Substitutions in a nanobody against a bacterial PDZ domain

The target is a PDZ domain-containing protein from Tenuibacillus multivorans: MAFGTYQFMTNLKRVLEDGEDLRPTFWKSWLGFSHSSVRVEKGSKVRGIKEGTPAEKAGIDKGDVITGVNGKQVESFQDLERMITTSEVGEILTLTIDRNGTEGDVRCETVPYPVEYRKKVEW

The starting nanobody, numbered sequentially rather than by an antibody scheme: QVQLQESGGGLVQAGGSLTLSCAVSGLPFIPNAVGWFRQAPGKEREFVAAIIIGSGNTYYTDSVKGRFTISRDNAKNTVFLQMNSLKPEDTAVYYCAARLIFFDDDVDEEEDYQYWGQGTQVTVSS

This is the structural model for those sequences.
């Protein structure tokens, strides 16, 4: 069974059914860190942490590699970004973190994706 | 979904010019920065130039200053790299990349760029 474009098809369905462009509202939630998979074999590495956010309060550090969310494996930046931004605001996510070869879980409550970053999808 | 598409590469004689384009689509928000990186055969990928989308500020690696100009199309989601006075050492695959969230002014750190194009070959002959 092929589920390869599941997220894309779900987004298209919402746009067509509602008559709205849901791309900006698709990104509901955030934890307060940036991440990328550049030179990361599996997962996505924390590149920065914004002060005053759930990520900072949970003790997430730059260099942590996020390998899972709620028991689901994170393969890449795109996986992690999707899992966080589509979660409900106030949802507690369990992140599996590899820190210097030691794996552990961190619980982190989502907050709304910052309005100051919510500009038009096309510039 | 997110797509960065480079174009404009090719073969050119030393001293010649090329313009590279990066068409950006599918990003959820306006990116903080768009940058160009290049990788010559057998070398690590290196920073070339970047533009901060909000401010319009531009940044260049030393070896291209005065020869390359990065700019954007105000009417489209497109960033350009005008390359003049090309040298054989400019031969590389050129990649466009986008950084969504801003953390500092060091736009030359490729690890901060989340979205990447497939690259376009630039070959400068003697």
């Amino acid at each position: 069974m092929a589920f390869g474009t599941y997220q894309f098809m779900t987004n298209l369905k919402r746009v067509l059914e509602d008559g709205e462009d849901l791309r900006p509202t698709f990104w509901k939630s955030w934890l307060g860190f940036s991440h990328s998979s550049v030179r990361v074999e599996k997962g996505s590495k924390v590149r920065g942490i914004k002060e005053g956010t759930p990520a900072e309060k949970a003790g997430i550090d730059k260099g942590d590699v996020i390998t899972g969310v709620n028991g689901k494996q994170v393969e890449s930046f795109q996986d992690l970004e999707r899992m966080i931004t589509t979660s409900e605001v106030g949802e507690i996510l369990t992140l599996t973190i590899d820190r210097n070869g030691t794996e552990g879980d961190v619980r982190c409550e989502t907050v709304p994706y910052p309005v100051e970053y919510r500009k038009k999808v096309e510039w | 979904q997110v797509q960065l598409q480079e174009s404009g590469g090719g073969l050119v004689q030393a001293g010649g010019s090329l313009t590279l384009s990066c068409a950006v689509s599918g990003l959820p928000f306006i990116p903080n920065a768009v940058g160009w990186f290049r990788q010559a055969p057998g070398k690590e990928r290196e920073f070339v130039a970047a533009i901060i989308i909000g401010s319009g500020n531009t940044y260049y690696t030393d070896s291209v200053k005065g020869r390359f100009t990065i700019s954007r199309d105000n009417a489209k989601n497109t960033v350009f790299l005008q390359m003049n006075s090309l040298k054989p050492e400019d031969t590389a695959v050129y990649y466009c990349a986008a950084r969504l969230i801003f953390f500092d002014d060091d736009v030359d750190e490729e690890e901060d760029y989340q979205y990447w194009g497939q690259g376009t070959q630039v070959t400068v002959s003697s």

All structures here are predicted, and every outcome comes from scoring those modelled interfaces, not from measurement.

1. What does I53L/F102N do, given that the binder's Ile53 in CDR2 rests against the target's Trp123, while Phe102 in CDR3 has no lasting contact? The variant scores above the starting design and becomes the parent. Leu53 still meets Trp123, and Asn102 finds no steady partner. Replacing an unused aromatic ring with a polar group may help, but the contacts do not explain the gain.

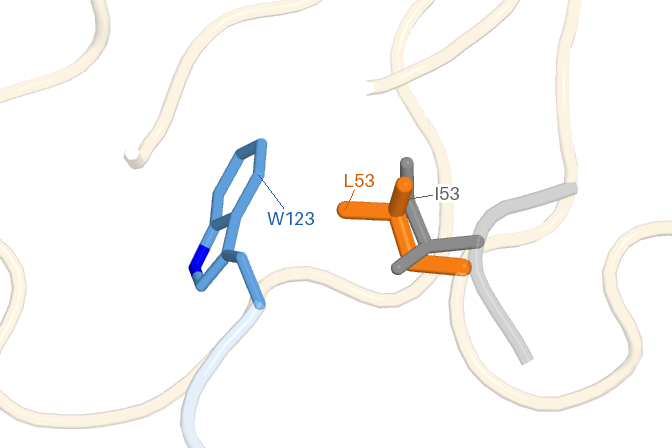
I53L beside the target's Trp123, with the old side chain gray, the new one orange and target residues blue. These views use one predicted model apiece and draw its polar contacts as dashes; the discussion ignores those that don't recur across predictions.

2. How does P28I/I101P/E110L fare, when Pro28 in CDR1 lies against the target's Trp27, and in CDR3 Ile101 meets its Tyr117 and Glu110 contacts its Val38 and forms a salt bridge with its Arg39? It scores below the parent. The binder shifts, and Ile28 adds a backbone hydrogen bond to the target's Lys119, while Pro101 stays against Tyr117. Leu110 only grazes its neighbours and cannot pair with arginine, a plausible cost.

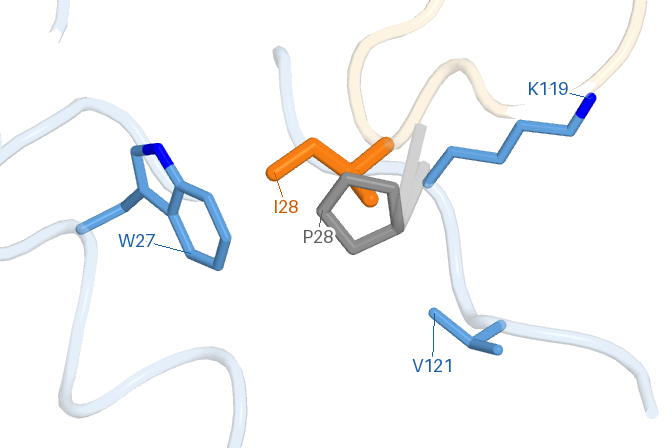
P28I with the target's Trp27, Lys119 and Val121.

3. What about P28I/N32D, which changes the proline beside the target's Trp27 and a CDR1 asparagine with no steady contact? This scores below the parent. Ile28 moves to the target's Arg23 and makes a backbone hydrogen bond with its Val121, while Asp32 stays unengaged. The binder's Phe29 leaves the target's Tyr117, and its Asn77 loses a hydrogen bond to Trp123, so the losses may outweigh the new contacts.

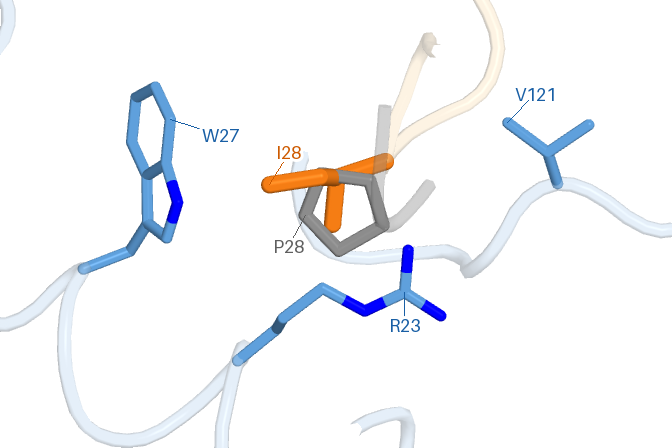
P28I with the target's Arg23, Trp27 and Val121.

4. In CDR3, Leu100 only brushes the target's Phe77 and Glu81, and Ile101 lies against its Tyr117; what follows from L100H/I101P? The variant scores far below the parent. His100 hydrogen-bonds to the target's Tyr113 and joins Pro101 against Tyr117, but the binder's Phe29 loses Arg118 and its Ile30 loses Val121. Proline restricts the backbone, and this pair may reshape CDR3 at CDR1's expense.

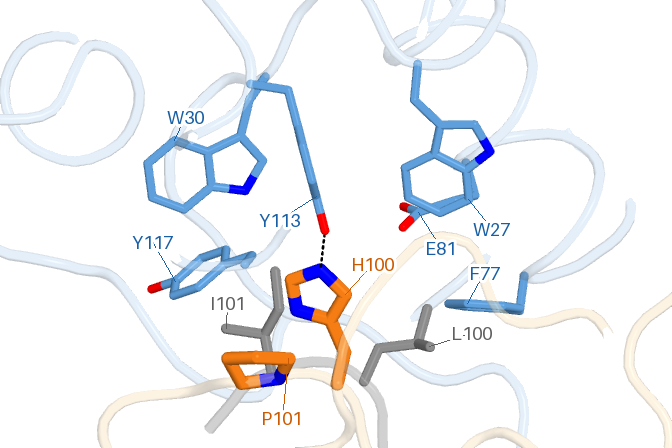
L100H/I101P with the target's Trp27, Phe77, Glu81, Tyr113 and Tyr117.

5. Suppose the proline beside the target's Trp27 changes along with those same CDR3 residues: how does P28I/L100H/I101P compare? It lands far below the parent. His100 again reaches the target's Tyr113 and Tyr117, and Pro101 adds Ser34, but Ile28 makes only glancing contacts. The binder's Pro31 comes away from the target's Trp123, and Ile28 evidently cannot make up for the CDR3 pair.

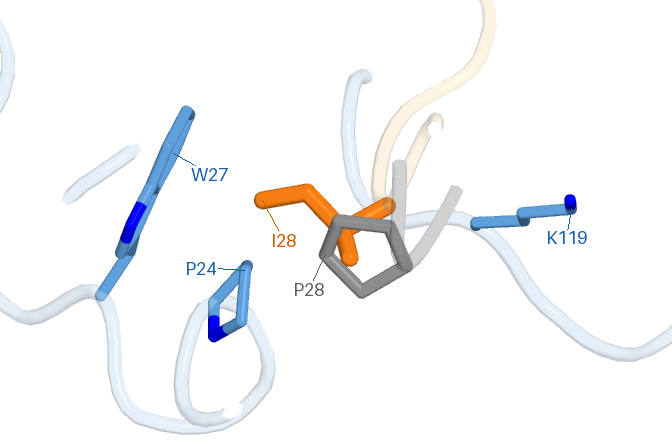
P28I with the target's Pro24, Trp27 and Lys119.

6. What happens with I101P/E110L, at the residues facing the target's Tyr117 and its Val38 and Arg39? The score falls far below the parent's. Pro101 keeps Tyr117, but Leu110 gives up the salt bridge, and the binder's Glu111 loses its backbone hydrogen bond to the target's Arg47. New salt bridges from the binder's Glu44 and Asp112 apparently do not compensate, although the proline may share the blame.

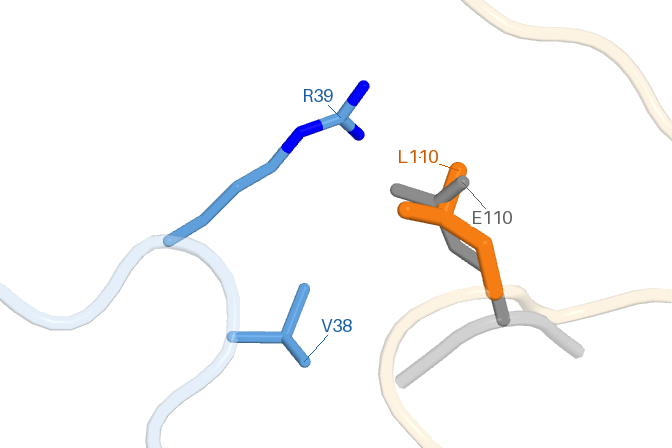
E110L with the target's Val38 and Arg39.

7. Ile52 in CDR2 has no steady partner, and Leu100 skims the target's Phe77 and Glu81; where does I52R/L100H come out? It scores above the parent and replaces it. Arg52 stays unengaged, while His100 hydrogen-bonds to the target's Tyr113 and the backbone of Tyr117, also lying against the latter. The binder's Ile101 gains Tyr113, and its Val2 gains a backbone hydrogen bond to the target's Gln78. Histidine, both aromatic and polar, seems suited to these tyrosines, here with isoleucine as its neighbour, though Arg52 may contribute indirectly.

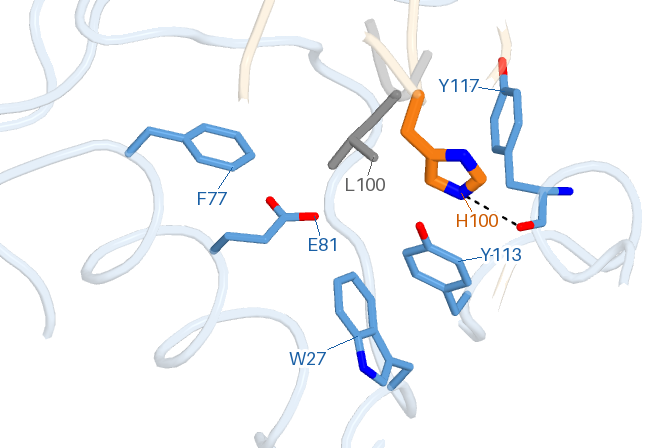
L100H with the target's Trp27, Phe77, Glu81, Tyr113 and Tyr117.

8. What does P28I/N32D/I101P do now that Ile101 contacts the target's Ser34, Tyr113 and Tyr117, with Pro28 still at Trp27 and Asn32 free? It scores about level with the parent, which is kept. Pro101 retains only Tyr117, but the pose shifts, and the binder's Ile28 and Ile30 make backbone hydrogen bonds to the target's Lys119 and Tyr117. These may offset the losses, so Pro101 is not always accompanied by a drop.

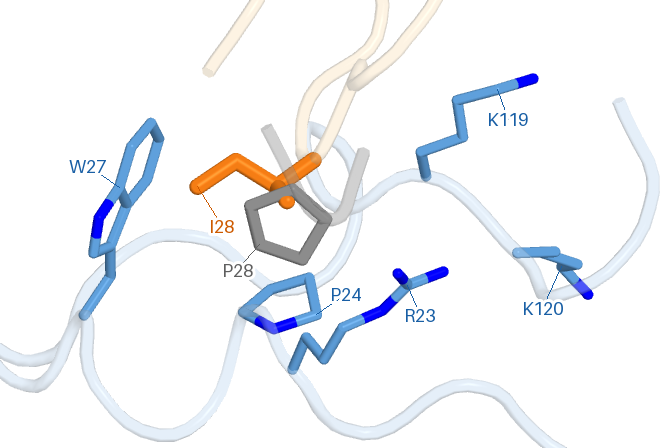
P28I with the target's Pro24, Trp27 and Lys119.

9. Consider L27Y/F29D/I101V: what happens when Leu27 grazes the target's Trp27, Phe29 sits against its Trp27, Tyr113 and Arg118, and Ile101 spans its Ser34, Tyr113 and Tyr117? The variant ends up far below the parent. Tyr27 only brushes the target's Pro24, Asp29 keeps just Trp27, and Val101 just Tyr117, which His100 loses. The smaller side chains probably leave this aromatic surface poorly covered, and aspartate is costly to bury.

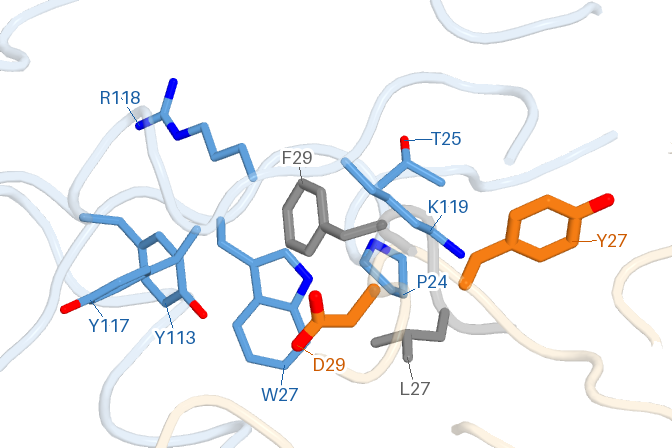
L27Y/F29D with the target's Pro24, Trp27, Tyr113 and Arg118.

10. How does L53I/H100L/N102F compare, with Leu53 at the target's Trp123, His100 bonded to its Tyr113 and Tyr117, and Asn102 just reaching Tyr117? It scores below the parent. Ile53 keeps Trp123 and Phe102 has no steady partner, while Leu100 turns to the target's Trp27 and lacks histidine's hydrogen bonds. Only Arg52 distinguishes this variant from the start, so that substitution alone does not reproduce the gains.

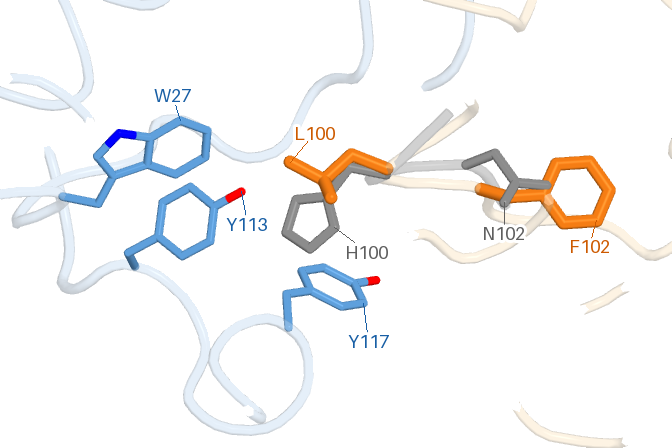
H100L/N102F with the target's Trp27, Tyr113 and Tyr117.

11. What comes of P28I/F29Y/N102V, where Pro28 meets the target's Trp27, Phe29 its Trp27, Tyr113 and Arg118, and Asn102 the fringe of its Tyr117? This variant scores above the parent and is carried forward. Tyr29 keeps the ring's contacts, extends to the target's Lys119 and Lys120, and hydrogen-bonds to the backbone of Trp27. Ile28 lies against Thr25 and Trp27 and bonds to the backbone of Val121 through its own backbone, which, unlike proline's, has an NH to donate. Val102 makes a backbone hydrogen bond to Tyr117. The added bonds probably help together, and no single substitution can take the credit.

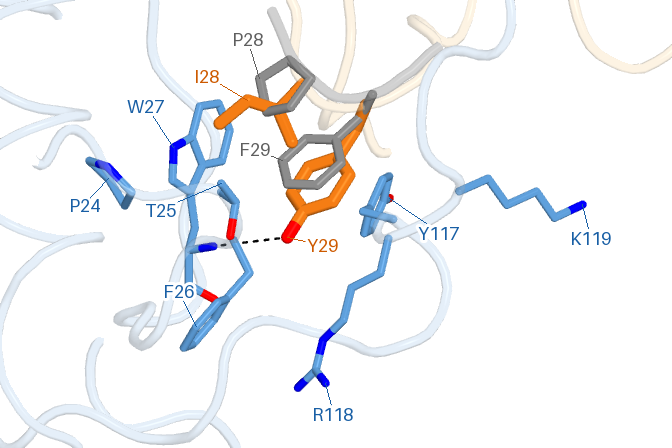
P28I/F29Y with the target's Thr25, Trp27, Arg118 and Lys119.

12. Ile28 and Tyr29 now hold those contacts, and Ile101 meets the target's Trp30, Ser34, Tyr113 and Tyr117; what does I28V/Y29F/I101P do? It scores far below the parent. The binder shifts, Val28 lacks the bond to the target's Val121, Phe29 keeps only Trp27, and Pro101 only Tyr117. Modest changes in side chains seem to have loosened both loops at once.

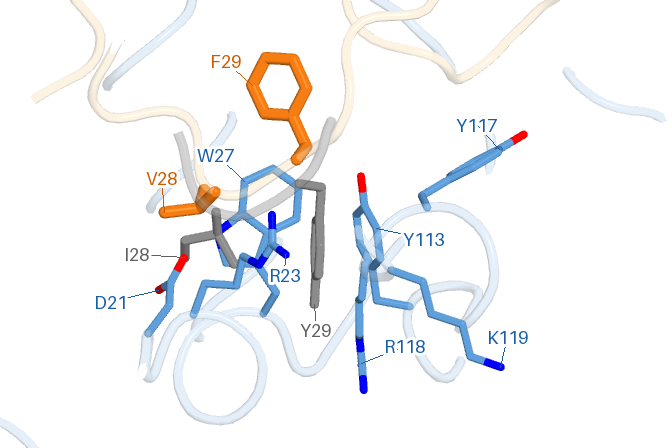
I28V/Y29F with the target's Arg23, Trp27, Tyr113 and Arg118.

13. What about I28H/E111Y/Y113T, given that Ile28 contacts the target's Thr25, Trp27 and Val121, Glu111 forms salt bridges with its Arg39 and Arg47, and the binder's Tyr113 skims its Ser36 and Val38? The result is far below the parent. The prediction cannot place the binder reliably, so new contacts cannot be read. Removing the charge between the arginines is one plausible cause.

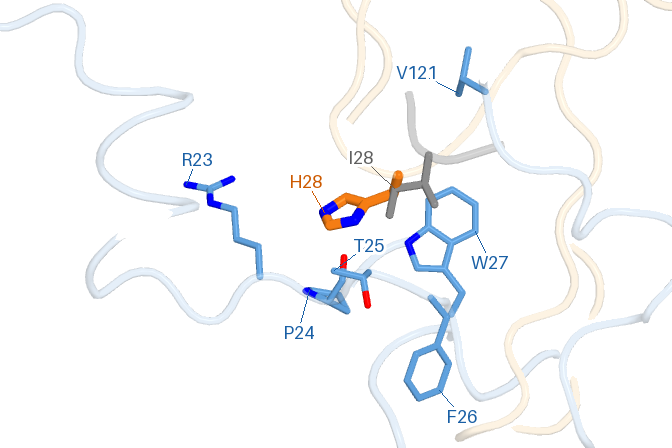
I28H, laid onto the parent's pose, with the target's Thr25, Trp27 and Val121.

14. How does L27W/F103V fare, when Leu27 grazes the target's Val121 and Phe103 in CDR3 sits among its Trp30, Phe33, Ser34, Gly48, Ile49 and Lys50? It scores far below the parent. The binder's new Trp27 finds no steady partner, and Val103 reaches only Gly48 and Ile49. Valine is probably too small for the space the ring filled.

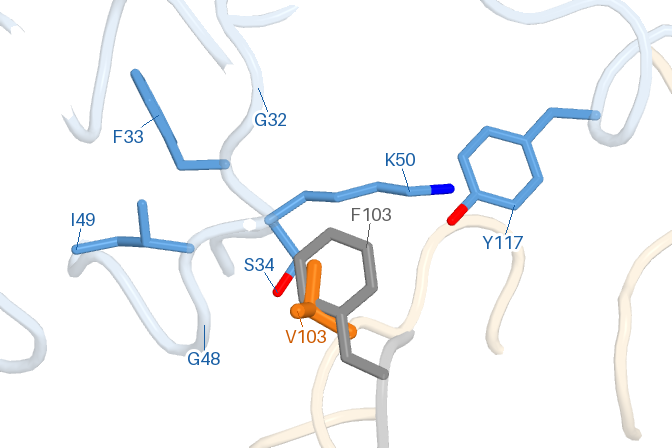
F103V with the target's Phe33, Ser34, Gly48, Ile49 and Lys50.

15. What follows from L27G/E111D, with Leu27 at the edge of the target's Val121, and Glu111 paired with its Arg39 and Arg47 and hydrogen-bonded through the backbone to Ser36 and Arg47? The variant comes in below the parent. Asp111 keeps all these contacts, and Gly27 adds a backbone hydrogen bond to the target's Trp123, yet Leu53 loses Trp123 and Ile101 loses Ser34. A shorter acid or a more flexible CDR1 could be responsible, and the contacts do not say which.

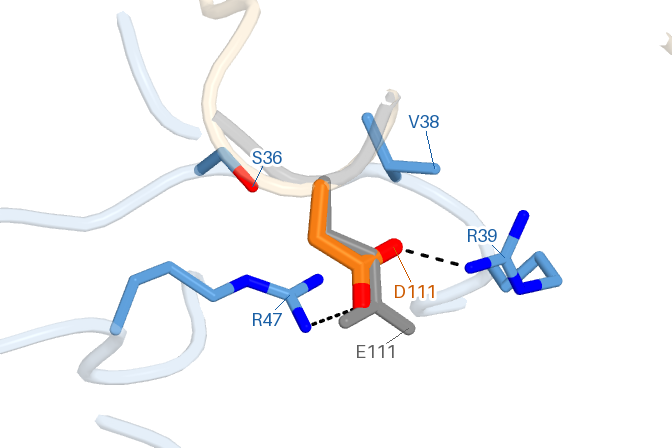
E111D with the target's Ser36, Val38, Arg39 and Arg47.

16. Where does I28P/Y29F/V102F stand, given that these binder residues hydrogen-bond to the target's Val121, Trp27 and Tyr117 respectively? It scores far below the parent. Phe29 retains broad contact and Phe102 settles against the target's Trp30, Ser34 and Tyr117, but those hydrogen bonds are gone and Ile101 loses Ser34. The extra aromatic bulk appears to be a poor exchange for them.

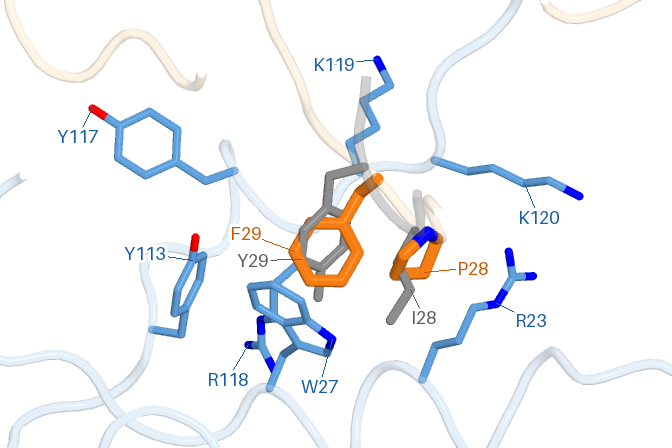
I28P/Y29F with the target's Arg23, Trp27, Tyr113 and Arg118.

The best design is variant 11, which scores far above the start and has a confidently predicted interface. It carries P28I/F29Y/I52R/I53L/L100H/F102V: QVQLQESGGGLVQAGGSLTLSCAVSGLIYIPNAVGWFRQAPGKEREFVAAIRLGSGNTYYTDSVKGRFTISRDNAKNTVFLQMNSLKPEDTAVYYCAARHIVFDDDVDEEEDYQYWGQGTQVTVSS

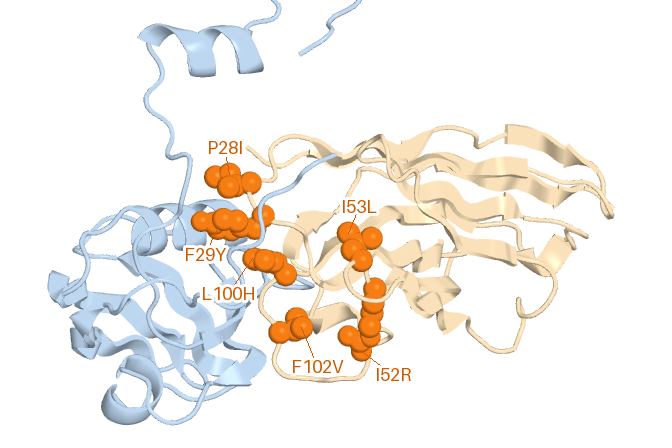
The final complex, with the target pale blue, the binder pale orange and side chains that differ from the start as orange spheres.

The predictions favor a binder whose CDR1 and CDR3 combine close packing with hydrogen bonds, many of them to the target's backbone. In CDR1, that means Ile28 and Ile30 running along the target's Lys119 to Val121, with Tyr29 against its Trp27, Tyr113 and Arg118. In CDR3, it means a polar ring such as His100 at the target's Tyr113 and Tyr117, a branched hydrophobic Ile101, a compact Val102, and a large aromatic Phe103 beside the target's Phe33 and Ile49. The acidic Glu110 and Glu111 complement the target's Arg39 and Arg47, while the binder's Leu53 covers Trp123 and its Gln114 and Tyr115 meet Phe77.

The predictions argue against removing those acids, shrinking Phe103, or placing aspartate at binder position 29 or phenylalanine at 102. No variant with proline at 101 scores above its parent. Because every variant combines substitutions, these preferences are inferences, and they can depend on the neighbouring residues, as the mixed outcomes for Ile28 and His100 show.